# Minibinder design against an actinomycete NlpC/P60 protein

The target is an NlpC/P60 domain-containing protein from Actinomycetes, and the sequence used here may represent just one domain of it.

Target sequence: MFAVASLLALVGQVSGTPYISGGDSPAGTDCSGLASWVSNAATNRPVFGDRFNTGNQESALLARGFKYGTQPGALVIGWNSGHTAVTLPDGTAVSSGEGGGVKIGGGGAYQPQFTKHMYLPVEEIAPAPPAPGTPPPPPAPGTPPPPAPVAFVPPPPGQLPPVAPPPGVPV

The site consists mostly of loops: target Gly69 to Pro72, Ser81, Gly97 to Gly99, Gly105 to Gly107, and Tyr110 to Phe114. Strands contribute Asn80, Thr115 and His117. The binder is a 64-residue helical miniprotein.

Starting binder: SSPDISFEEFKKYLKDAVEYLKNNPDVREFIIEQSMKTEMLKDNPDFKEEFEKQARKNGLLKES

Predicted starting complex, target first:
């Protein structure tokens, strides 16, 4: 499935992003920010933006088309009030905050202390870009080309949520 | 590798996780199977023993 390869490419590209509570950019993210990135990309949304936290993650994932529970071979996100992590359809674990920033690895969505799971079936994951052998349509006058489905390019400045809060702001 | 959560925090959260499994029989068996395959439990026998103990105590594992 090309969509799974696209998710694997995303997690590889963002691996190493520093841990920043409340972050939602290549400058830093947290556990739920990473889960938000993966769920956005999987559902054909801009990777950054509209992030959730573990407190409102259920509602956000429902809005993105995730289903309650689990399914073998699905994209699964597991969480509790203190942490969230992802298991990709091929079984790859992805997290942020399990010994640093974003990494491939860790406990994944099925850590025994988690109290919630939601999934997206593999066939509902947004597809990868067309194969290279697909001829590009000639651009018609007045018809913009479709944007490349490249979830790894950050949006221009002014479209990003704020990075980490200023020092000294109470949390 | 060591888990990022302390054993005491794990036990605290595990109380809620066991209740969740009790209340969700449709996914219970599959989630337990997947939990046993995690690096966390494979690499940390004390976490695995505690998970199995709590799951068994709450009737979530089959007994002979």
């Amino acid at each position: 499935m090309f969509a799974v390869a696209s998710l694997l490419a995303l997690v590889g590209q963002v691996s190493g992003t520093p841990y920043i509570s409340g972050g939602d950019s290549p400058a830093g993210t947290d556990c739920s920010g990473l889960a938000s990135w993966v769920s956005n990309a999987a559902t054909n949304r801009p990777v950054f933006g509209d992030r959730f936290n573990t407190g409102n993650q259920e509602s956000a994932l429902l809005a993105r088309g995730f289903k309650y529970g689990t399914q073998p071979g699905a994209l699964v996100i597991g969480w509790n009030s203190g942490h969230t992590a992802v298991t990709l359809p091929d079984g790859t674990a992805v997290s942020s905050g399990e010994g640093g920033g974003v990494k491939i690895g860790g406990g994944g969505a099925y850590q025994p202390q988690f109290t919630k799971h939601m999934y997206l079936p593999v066939e509902e994951i947004a597809p990868a870009p067309p194969a290279p052998g697909t001829p590009p349509p000639p651009p018609a006058p007045g018809t913009p080309p479709p944007p490349a489905p490249v979830a790894f390019v950050p949006p221009p400045p002014g479209q990003l949520p704020p990075v980490a809060p200023p020092p000294g702001v109470p949390v | 590798s060591s888990p990022d959560i302390s054993f005491e925090e794990f036990k605290k959260y595990l109380k809620d996780a066991v209740e969740y499994l009790k209340n969700n029989p449709d996914v219970r068996e599959f989630i337990i199977e997947q939990s046993m395959k995690t690096e966390m439990l494979k690499d940390n026998p004390d976490f695995k023993e505690e998970f199995e103990k709590q799951a068994r105590k709450n009737g979530l594992l089959k007994e002979s």

All structures and binding effects described here are inferred by computation, and none is an experimental observation. Each variant is built from and compared with the reference, meaning the best design so far. Mutations always refer to the binder.

## 1. D4L and I31M

With D4L and I31M, the design is a much poorer predicted binder. Binder Asp4, in the N-terminal loop, hydrogen bonds to the backbone of target Glu98 and Gly99. Leucine removes a like-charge clash with Glu98 and touches His83, Gly97 and Glu98, but its side chain cannot make those bonds. In helix 2, Met31 keeps Ile31's contacts with target Tyr110 and His117 but loses Thr70. Binder Tyr20 also parts from target His117, and binder Met40 from target Pro112, so the cost may be spread across the interface.

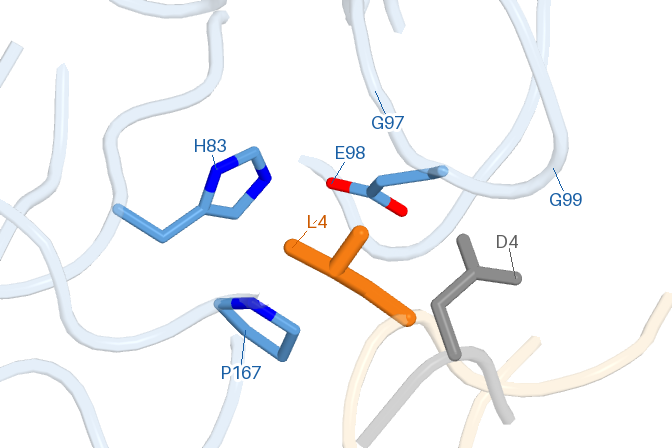
D4L beside target His83, Gly97, Glu98 and Gly99, with the old side chain in gray, the new one in orange and target residues in blue. Dashes in these pictures mark polar contacts in a single prediction; only those that persist from model to model count as bonds in the text.

## 2. F10N, Y13F, F30W and F51V

Together, F10N, Y13F, F30W and F51V are predicted to destabilize the complex severely, leaving no reliable binding geometry. In the reference, binder Phe10 (helix 1) and Phe51 (helix 4) both rest against target Pro112, a nonpolar ring that asparagine and valine would probably cover less well. Binder Tyr13 meets target Asn80 and Gln113, while Trp30 brings extra bulk to the surface around target Thr70, Pro72 and Tyr110. Their separate effects are unknown.

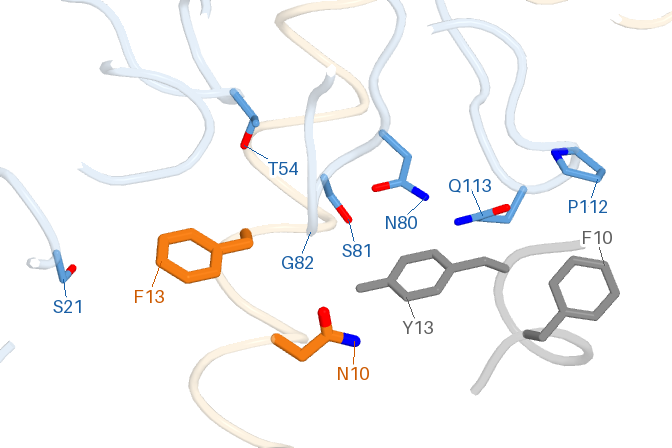
Y13F and F10N overlaid on the reference pose, near target Asn80, Pro112 and Gln113.

## 3. L14F, Y20Q, Q34I and F51V

Combining L14F, Y20Q, Q34I and F51V gives a far poorer predicted binder, whose placement is uncertain. Binder Tyr20, in helix 1, normally lies along target Thr115 to His117 and hydrogen bonds to His117. Glutamine can form hydrogen bonds but lacks that broad ring. The other mutations reshape the binder's contacts with target Pro112 (positions 14 and 51) and Tyr110 (position 34).

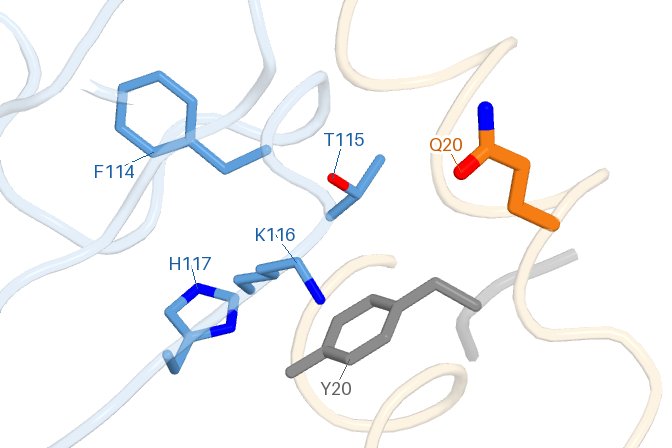
Y20Q superimposed on the reference pose, with target Thr115, Lys116 and His117.

## 4. D4S, I5L, Y13L and L41M

The set D4S, I5L, Y13L and L41M is predicted to destabilize the complex greatly, and no dependable pose emerges. Serine may be too short to reproduce binder Asp4's backbone bonds, and Leu13 removes the ring beside target Asn80 and Gln113. Flexible methionine replaces Leu41, in helix 3, against target Pro112. Binder Ile5 only grazes target Gln113 to begin with.

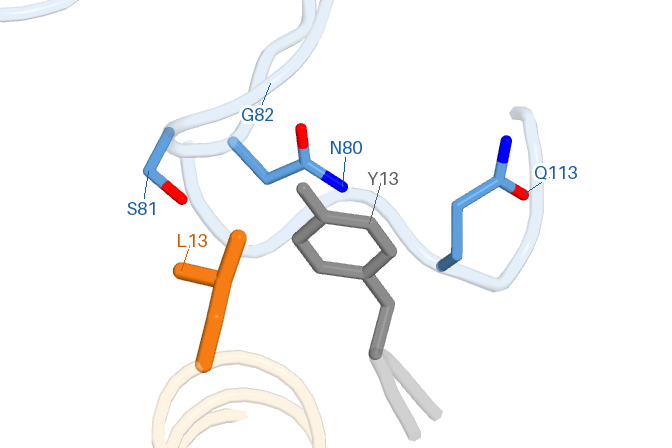
Y13L placed on the reference pose, near target Asn80 and Gln113.

## 5. L14A, Y20H, I31F and L41F

A much poorer predicted binder results from L14A, Y20H, I31F and L41F, and it cannot be positioned with confidence. Around target Pro112, one binder leucine shrinks and another grows. Beside target His117, binder residue 20 becomes shorter and residue 31 bulkier. These size changes probably disturb the fit at both patches.

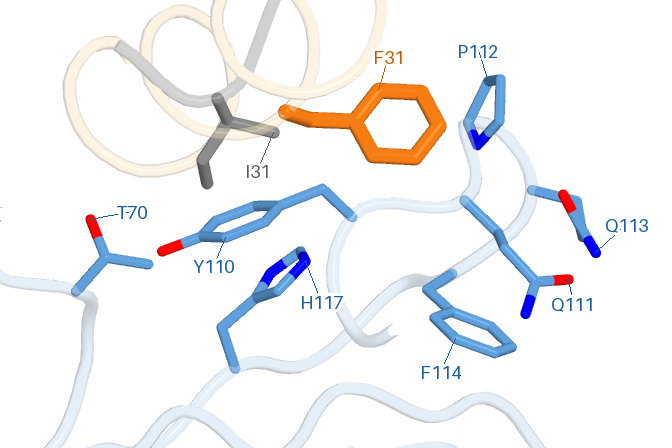
I31F overlaid on the reference pose, among target Thr70, Tyr110 and His117.

## 6. Y13T, A17V, Y20L and S35Y

Y13T, A17V, Y20L and S35Y are jointly predicted to destabilize the complex sharply, with the docking left unresolved. Helix 1 loses both tyrosine rings, and Leu20 cannot hydrogen bond to target His117. Two small binder residues also grow: Ala17, against target Gln113, and Ser35, which touches target Pro112 and bonds to the Tyr110 backbone. Crowding there is plausible.

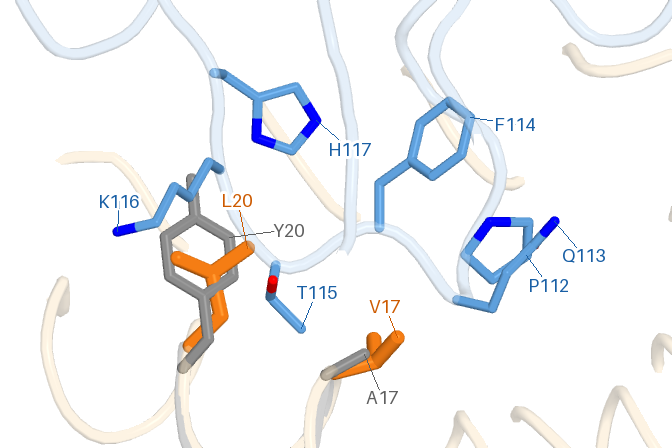
Y20L and A17V mapped onto the reference pose, along target Pro112 to His117.

## 7. F10Y and A17G

With F10Y and A17G, the design is a better predicted binder and becomes the reference. Binder Tyr10 keeps the contact with target Gln113 but gives up Pro112. Gly17, lacking alanine's methyl group, only brushes target Pro112 to Thr115. Elsewhere, binder Thr38 gains target Gly107, and binder Met40 leaves target Gln113. Removing the methyl may let helix 1 settle more comfortably, but the contacts do not clearly explain the gain, and neither mutation is tested alone.

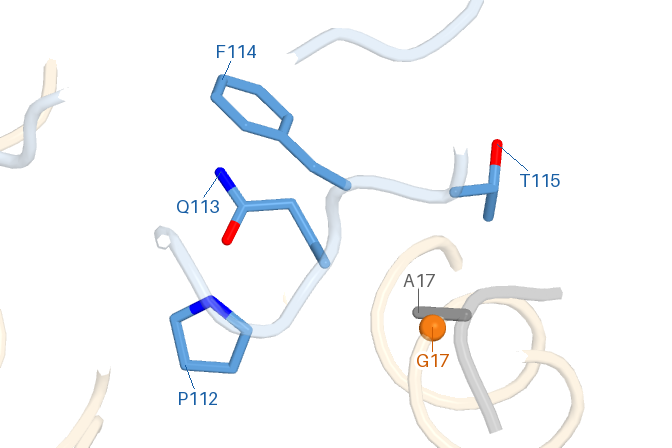
A17G next to target Pro112, Gln113, Phe114 and Thr115.

## 8. D4A, L14M, S35M and E39P

Introducing D4A, L14M, S35M and E39P yields a far poorer predicted binder with no well-defined pose. The reference hydrogen bonds to the target backbone through Asp4 (to Gly99), Ser35 (to Tyr110) and Glu39 of helix 3 (to Gly106). All are replaced by nonpolar side chains, which could account for the loss. Met14 also alters the binder surface facing target Pro112.

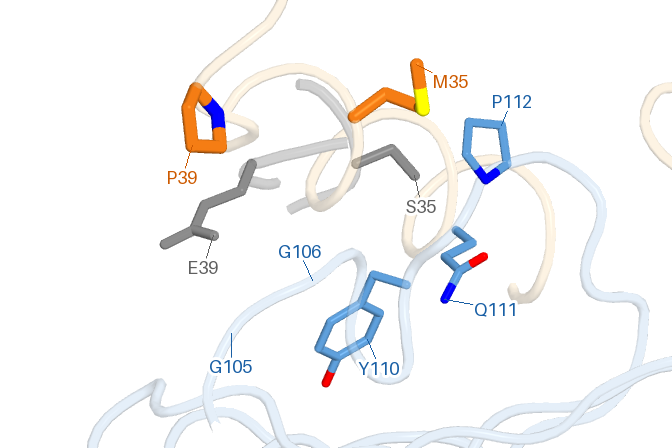
S35M and E39P superimposed on the reference pose, near target Gly106, Tyr110 and Pro112.

## 9. F30Y and E39Y

The pair F30Y and E39Y is predicted to destabilize the complex. Binder Tyr30 retains phenylalanine's contacts with target Thr70, Pro72 and Tyr110, and its hydroxyl gains no hydrogen bond. Binder Tyr39 loses glutamate's bond to target Gly106 and makes only glancing contact. That is the more visible loss: a carboxylate suits exposed backbone in a glycine-rich loop, which offers a ring little to nestle into.

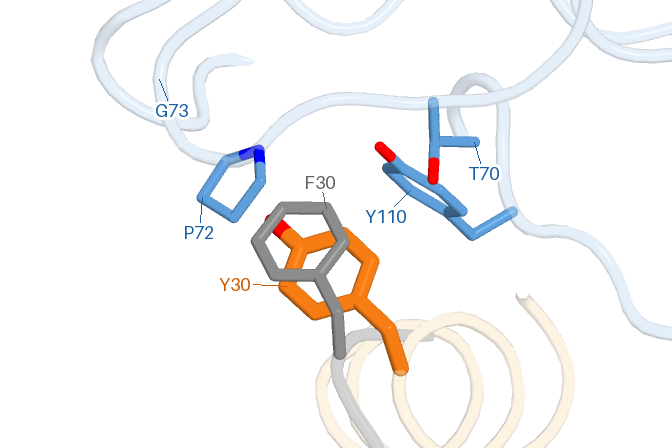
F30Y beside target Thr70, Pro72 and Tyr110.

## 10. D4P, Y10F, M40I and L41Q

D4P, Y10F, M40I and L41Q make a poorer predicted binder. Binder Pro4 touches target His83 and Glu98 but loses the bond to Gly99. Phe10 regains target Pro112, while polar Gln41 largely withdraws from it. Ile40 contacts target Gly106 and Gly107 in place of Gln111, and binder Ser35 loses its backbone bond to target Tyr110. The recovered ring contact apparently cannot offset the other changes.

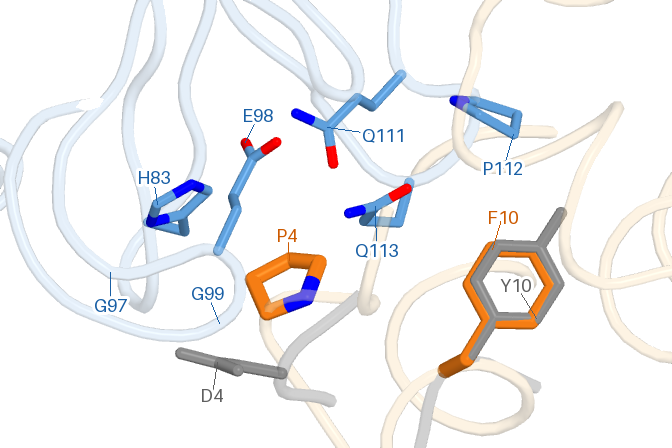
D4P and Y10F with target His83, Glu98, Gly99, Pro112 and Gln113.

## 11. S1H, D4T, Y10T and E39Q

The combination of S1H, D4T, Y10T and E39Q is predicted to destabilize the complex markedly, and its binding mode is unclear. Binder Asp4 and Glu39 become neutral, which may weaken their bonds to the backbone of target Gly99 and Gly106. Thr10 removes the ring lying against target Gln113. Binder Ser1 has only a faint contact with target Gly106 to lose.

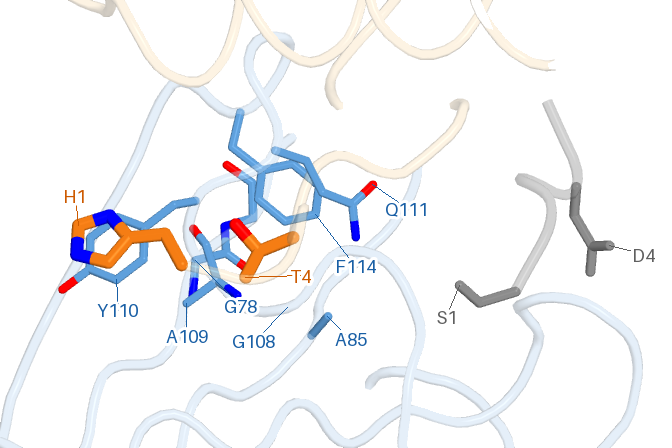
D4T and S1H overlaid on the reference pose, with target Trp79, Tyr110, Gln111 and Phe114.

## 12. D16H, F30M, S35L and E39P

Carrying D16H, F30M, S35L and E39P, this variant is a much poorer predicted binder and lacks a trustworthy pose. Proline removes the binder carboxylate at target Gly106, and leucine may crowd the space Ser35 occupies beside target Pro112. Met30 remains hydrophobic, and binder Asp16 only skims target Thr115, so their roles are harder to judge.

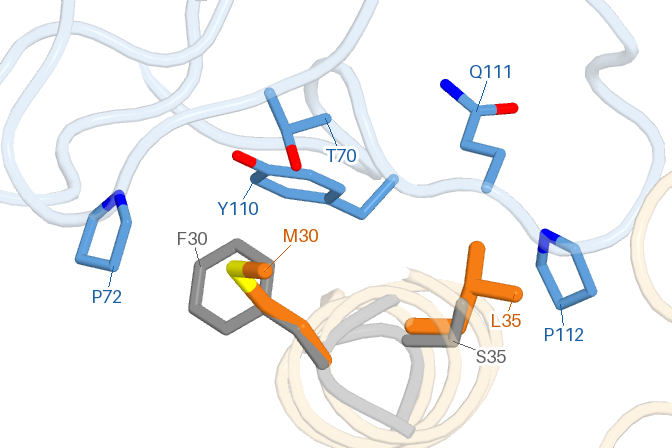
S35L and F30M placed on the reference pose, near target Thr70, Pro72, Tyr110 and Pro112.

## 13. E39D and K62P

E39D and K62P are predicted to destabilize the complex substantially, leaving the binder's position in doubt. Aspartate keeps Glu39's charge but is one methylene shorter, so it may not reach target Gly106. Binder Lys62, in the C-terminal loop, has no consistent target contact, though proline could affect the binder's own conformation. Reach at position 39 is a plausible but unproven explanation.

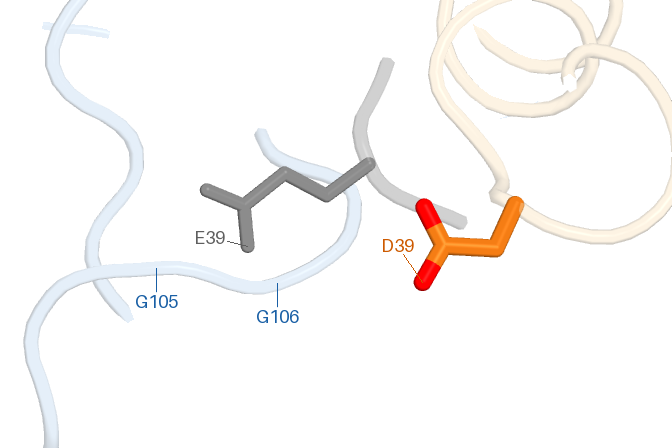
E39D superimposed on the reference pose, beside target Gly105 and Gly106.

## 14. F30Y, I31V, Q34G and L41F

With F30Y, I31V, Q34G and L41F, the design is a far poorer predicted binder, and no convincing arrangement is found. Binder residues 30, 31 and 34 all flank target Tyr110. Valine and glycine strip away some of that cover, and glycine may also loosen helix 2. Phe41 adds bulk next to target Pro112.

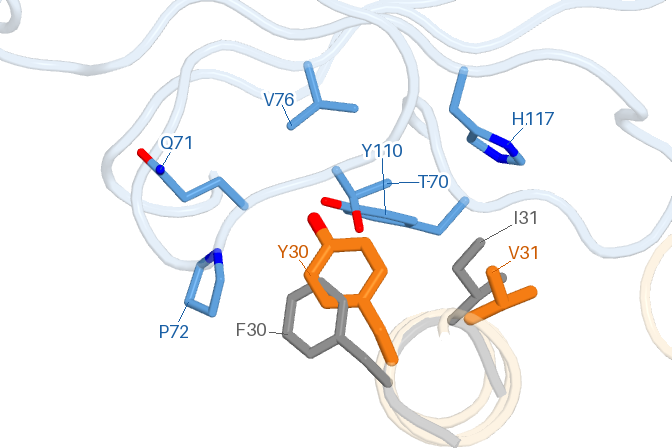
F30Y and I31V mapped onto the reference pose, with target Thr70, Pro72, Tyr110 and His117.

## 15. S1N, Q34R, S35H and E39R

As a group, S1N, Q34R, S35H and E39R are predicted to destabilize the complex heavily, and the modelled pose is unreliable. Binder Arg39 cannot accept a backbone hydrogen bond as glutamate presumably does at target Gly106. Arg34 and His35 put larger side chains against target Tyr110 and Pro112, while Asn1 changes a marginal contact.

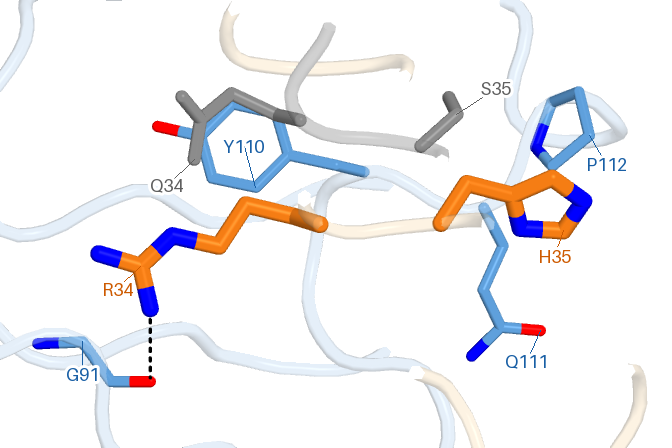
Q34R and S35H with target Tyr110, Gln111 and Pro112.

## 16. Y13N, L14G, Y20F and S35T

Y13N, L14G, Y20F and S35T produce a much poorer predicted binder that finds no settled placement. Helix 1 loses the ring at target Gln113, the leucine at Pro112 and the hydroxyl available to bond with His117. Y20F and S35T are chemically modest, but the accompanying losses prevent judging them separately.

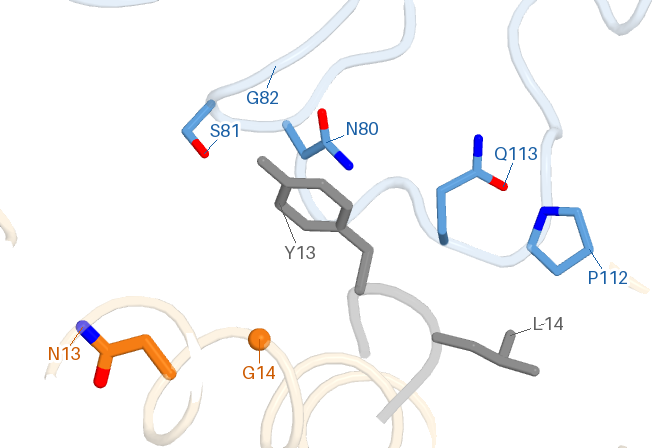
Y13N and L14G overlaid on the reference pose, near target Asn80, Pro112 and Gln113.

## 17. P3Q, Y13F, V27S and F30L

Together, P3Q, Y13F, V27S and F30L are predicted to stabilize the complex, and all are carried forward. In helix 2, Val27 only grazes target Thr70, whereas Ser27 sits against it and forms a hydrogen bond. Leu30 keeps phenylalanine's partners and adds target Gln71. Phe13 retains target Gln113 but loses Asn80, and Gln3 lightly contacts target Gly99.

Binder Met40 gains target Gly107, while Ser35 loses its bond to the target Tyr110 backbone. A closer fit along the Thr70 loop is a reasonable explanation, though no mutation is isolated. Y13F also appears in variant 2, showing that a mutation's prospects cannot be read from one combination.

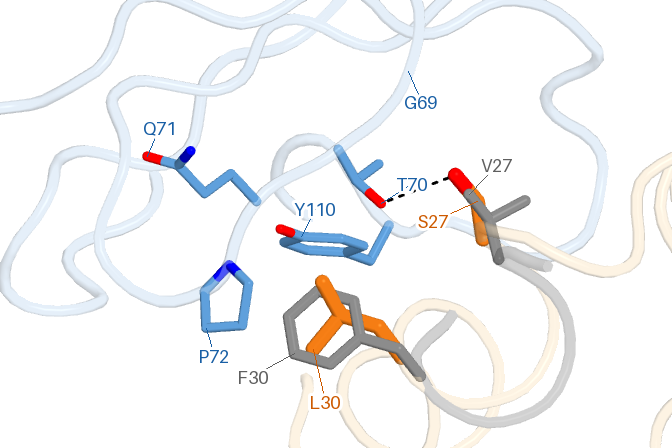
F30L and V27S beside target Thr70, Gln71, Pro72 and Tyr110.

## Overall best design

Variant 17 is the best design, carrying P3Q, F10Y, Y13F, A17G, V27S and F30L. It is a far better predicted binder than the starting design, and its interface is modelled with confidence.

Final binder: SSQDISFEEYKKFLKDGVEYLKNNPDSRELIIEQSMKTEMLKDNPDFKEEFEKQARKNGLLKES

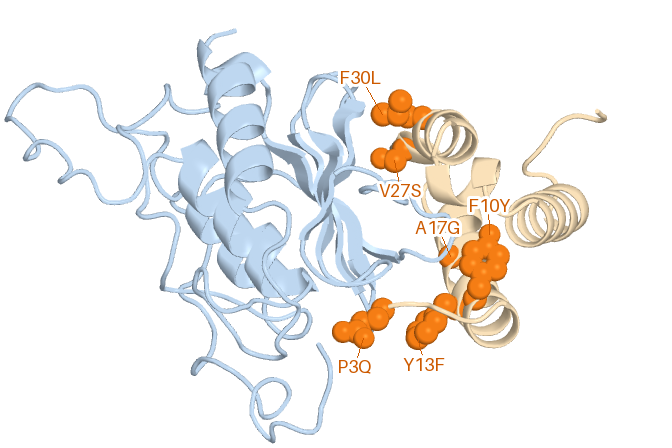
The final complex, with the target in pale blue, the binder in pale orange and side chains that differ from the start as orange spheres.

## What the predictions favor at this site

The predictions favor nonpolar cover of target Pro112 by binder Leu14, Leu41 and Phe51, with small Ser35 alongside. Aromatic residues at binder positions 10 and 13 meet target Gln113, and position 17 is best kept very small. Binder Leu30, Ile31 and Gln34 flank target Tyr110, while Thr38 and Met40 lie against target Gly107.

Hydrogen bonds secure the edges: binder Asp4 to the target Gly99 backbone, Glu39 to the Gly106 backbone, Tyr20 to His117, and Ser27 to Thr70. Ser35's backbone bond appears dispensable.

The predictions argue against replacing Asp4, Tyr20 or Glu39, enlarging Ser35, or disturbing the hydrophobic residues at positions 14, 31, 41 and 51. Because every variant combines mutations, these preferences are inferences about positions, and no single substitution is shown to be decisive.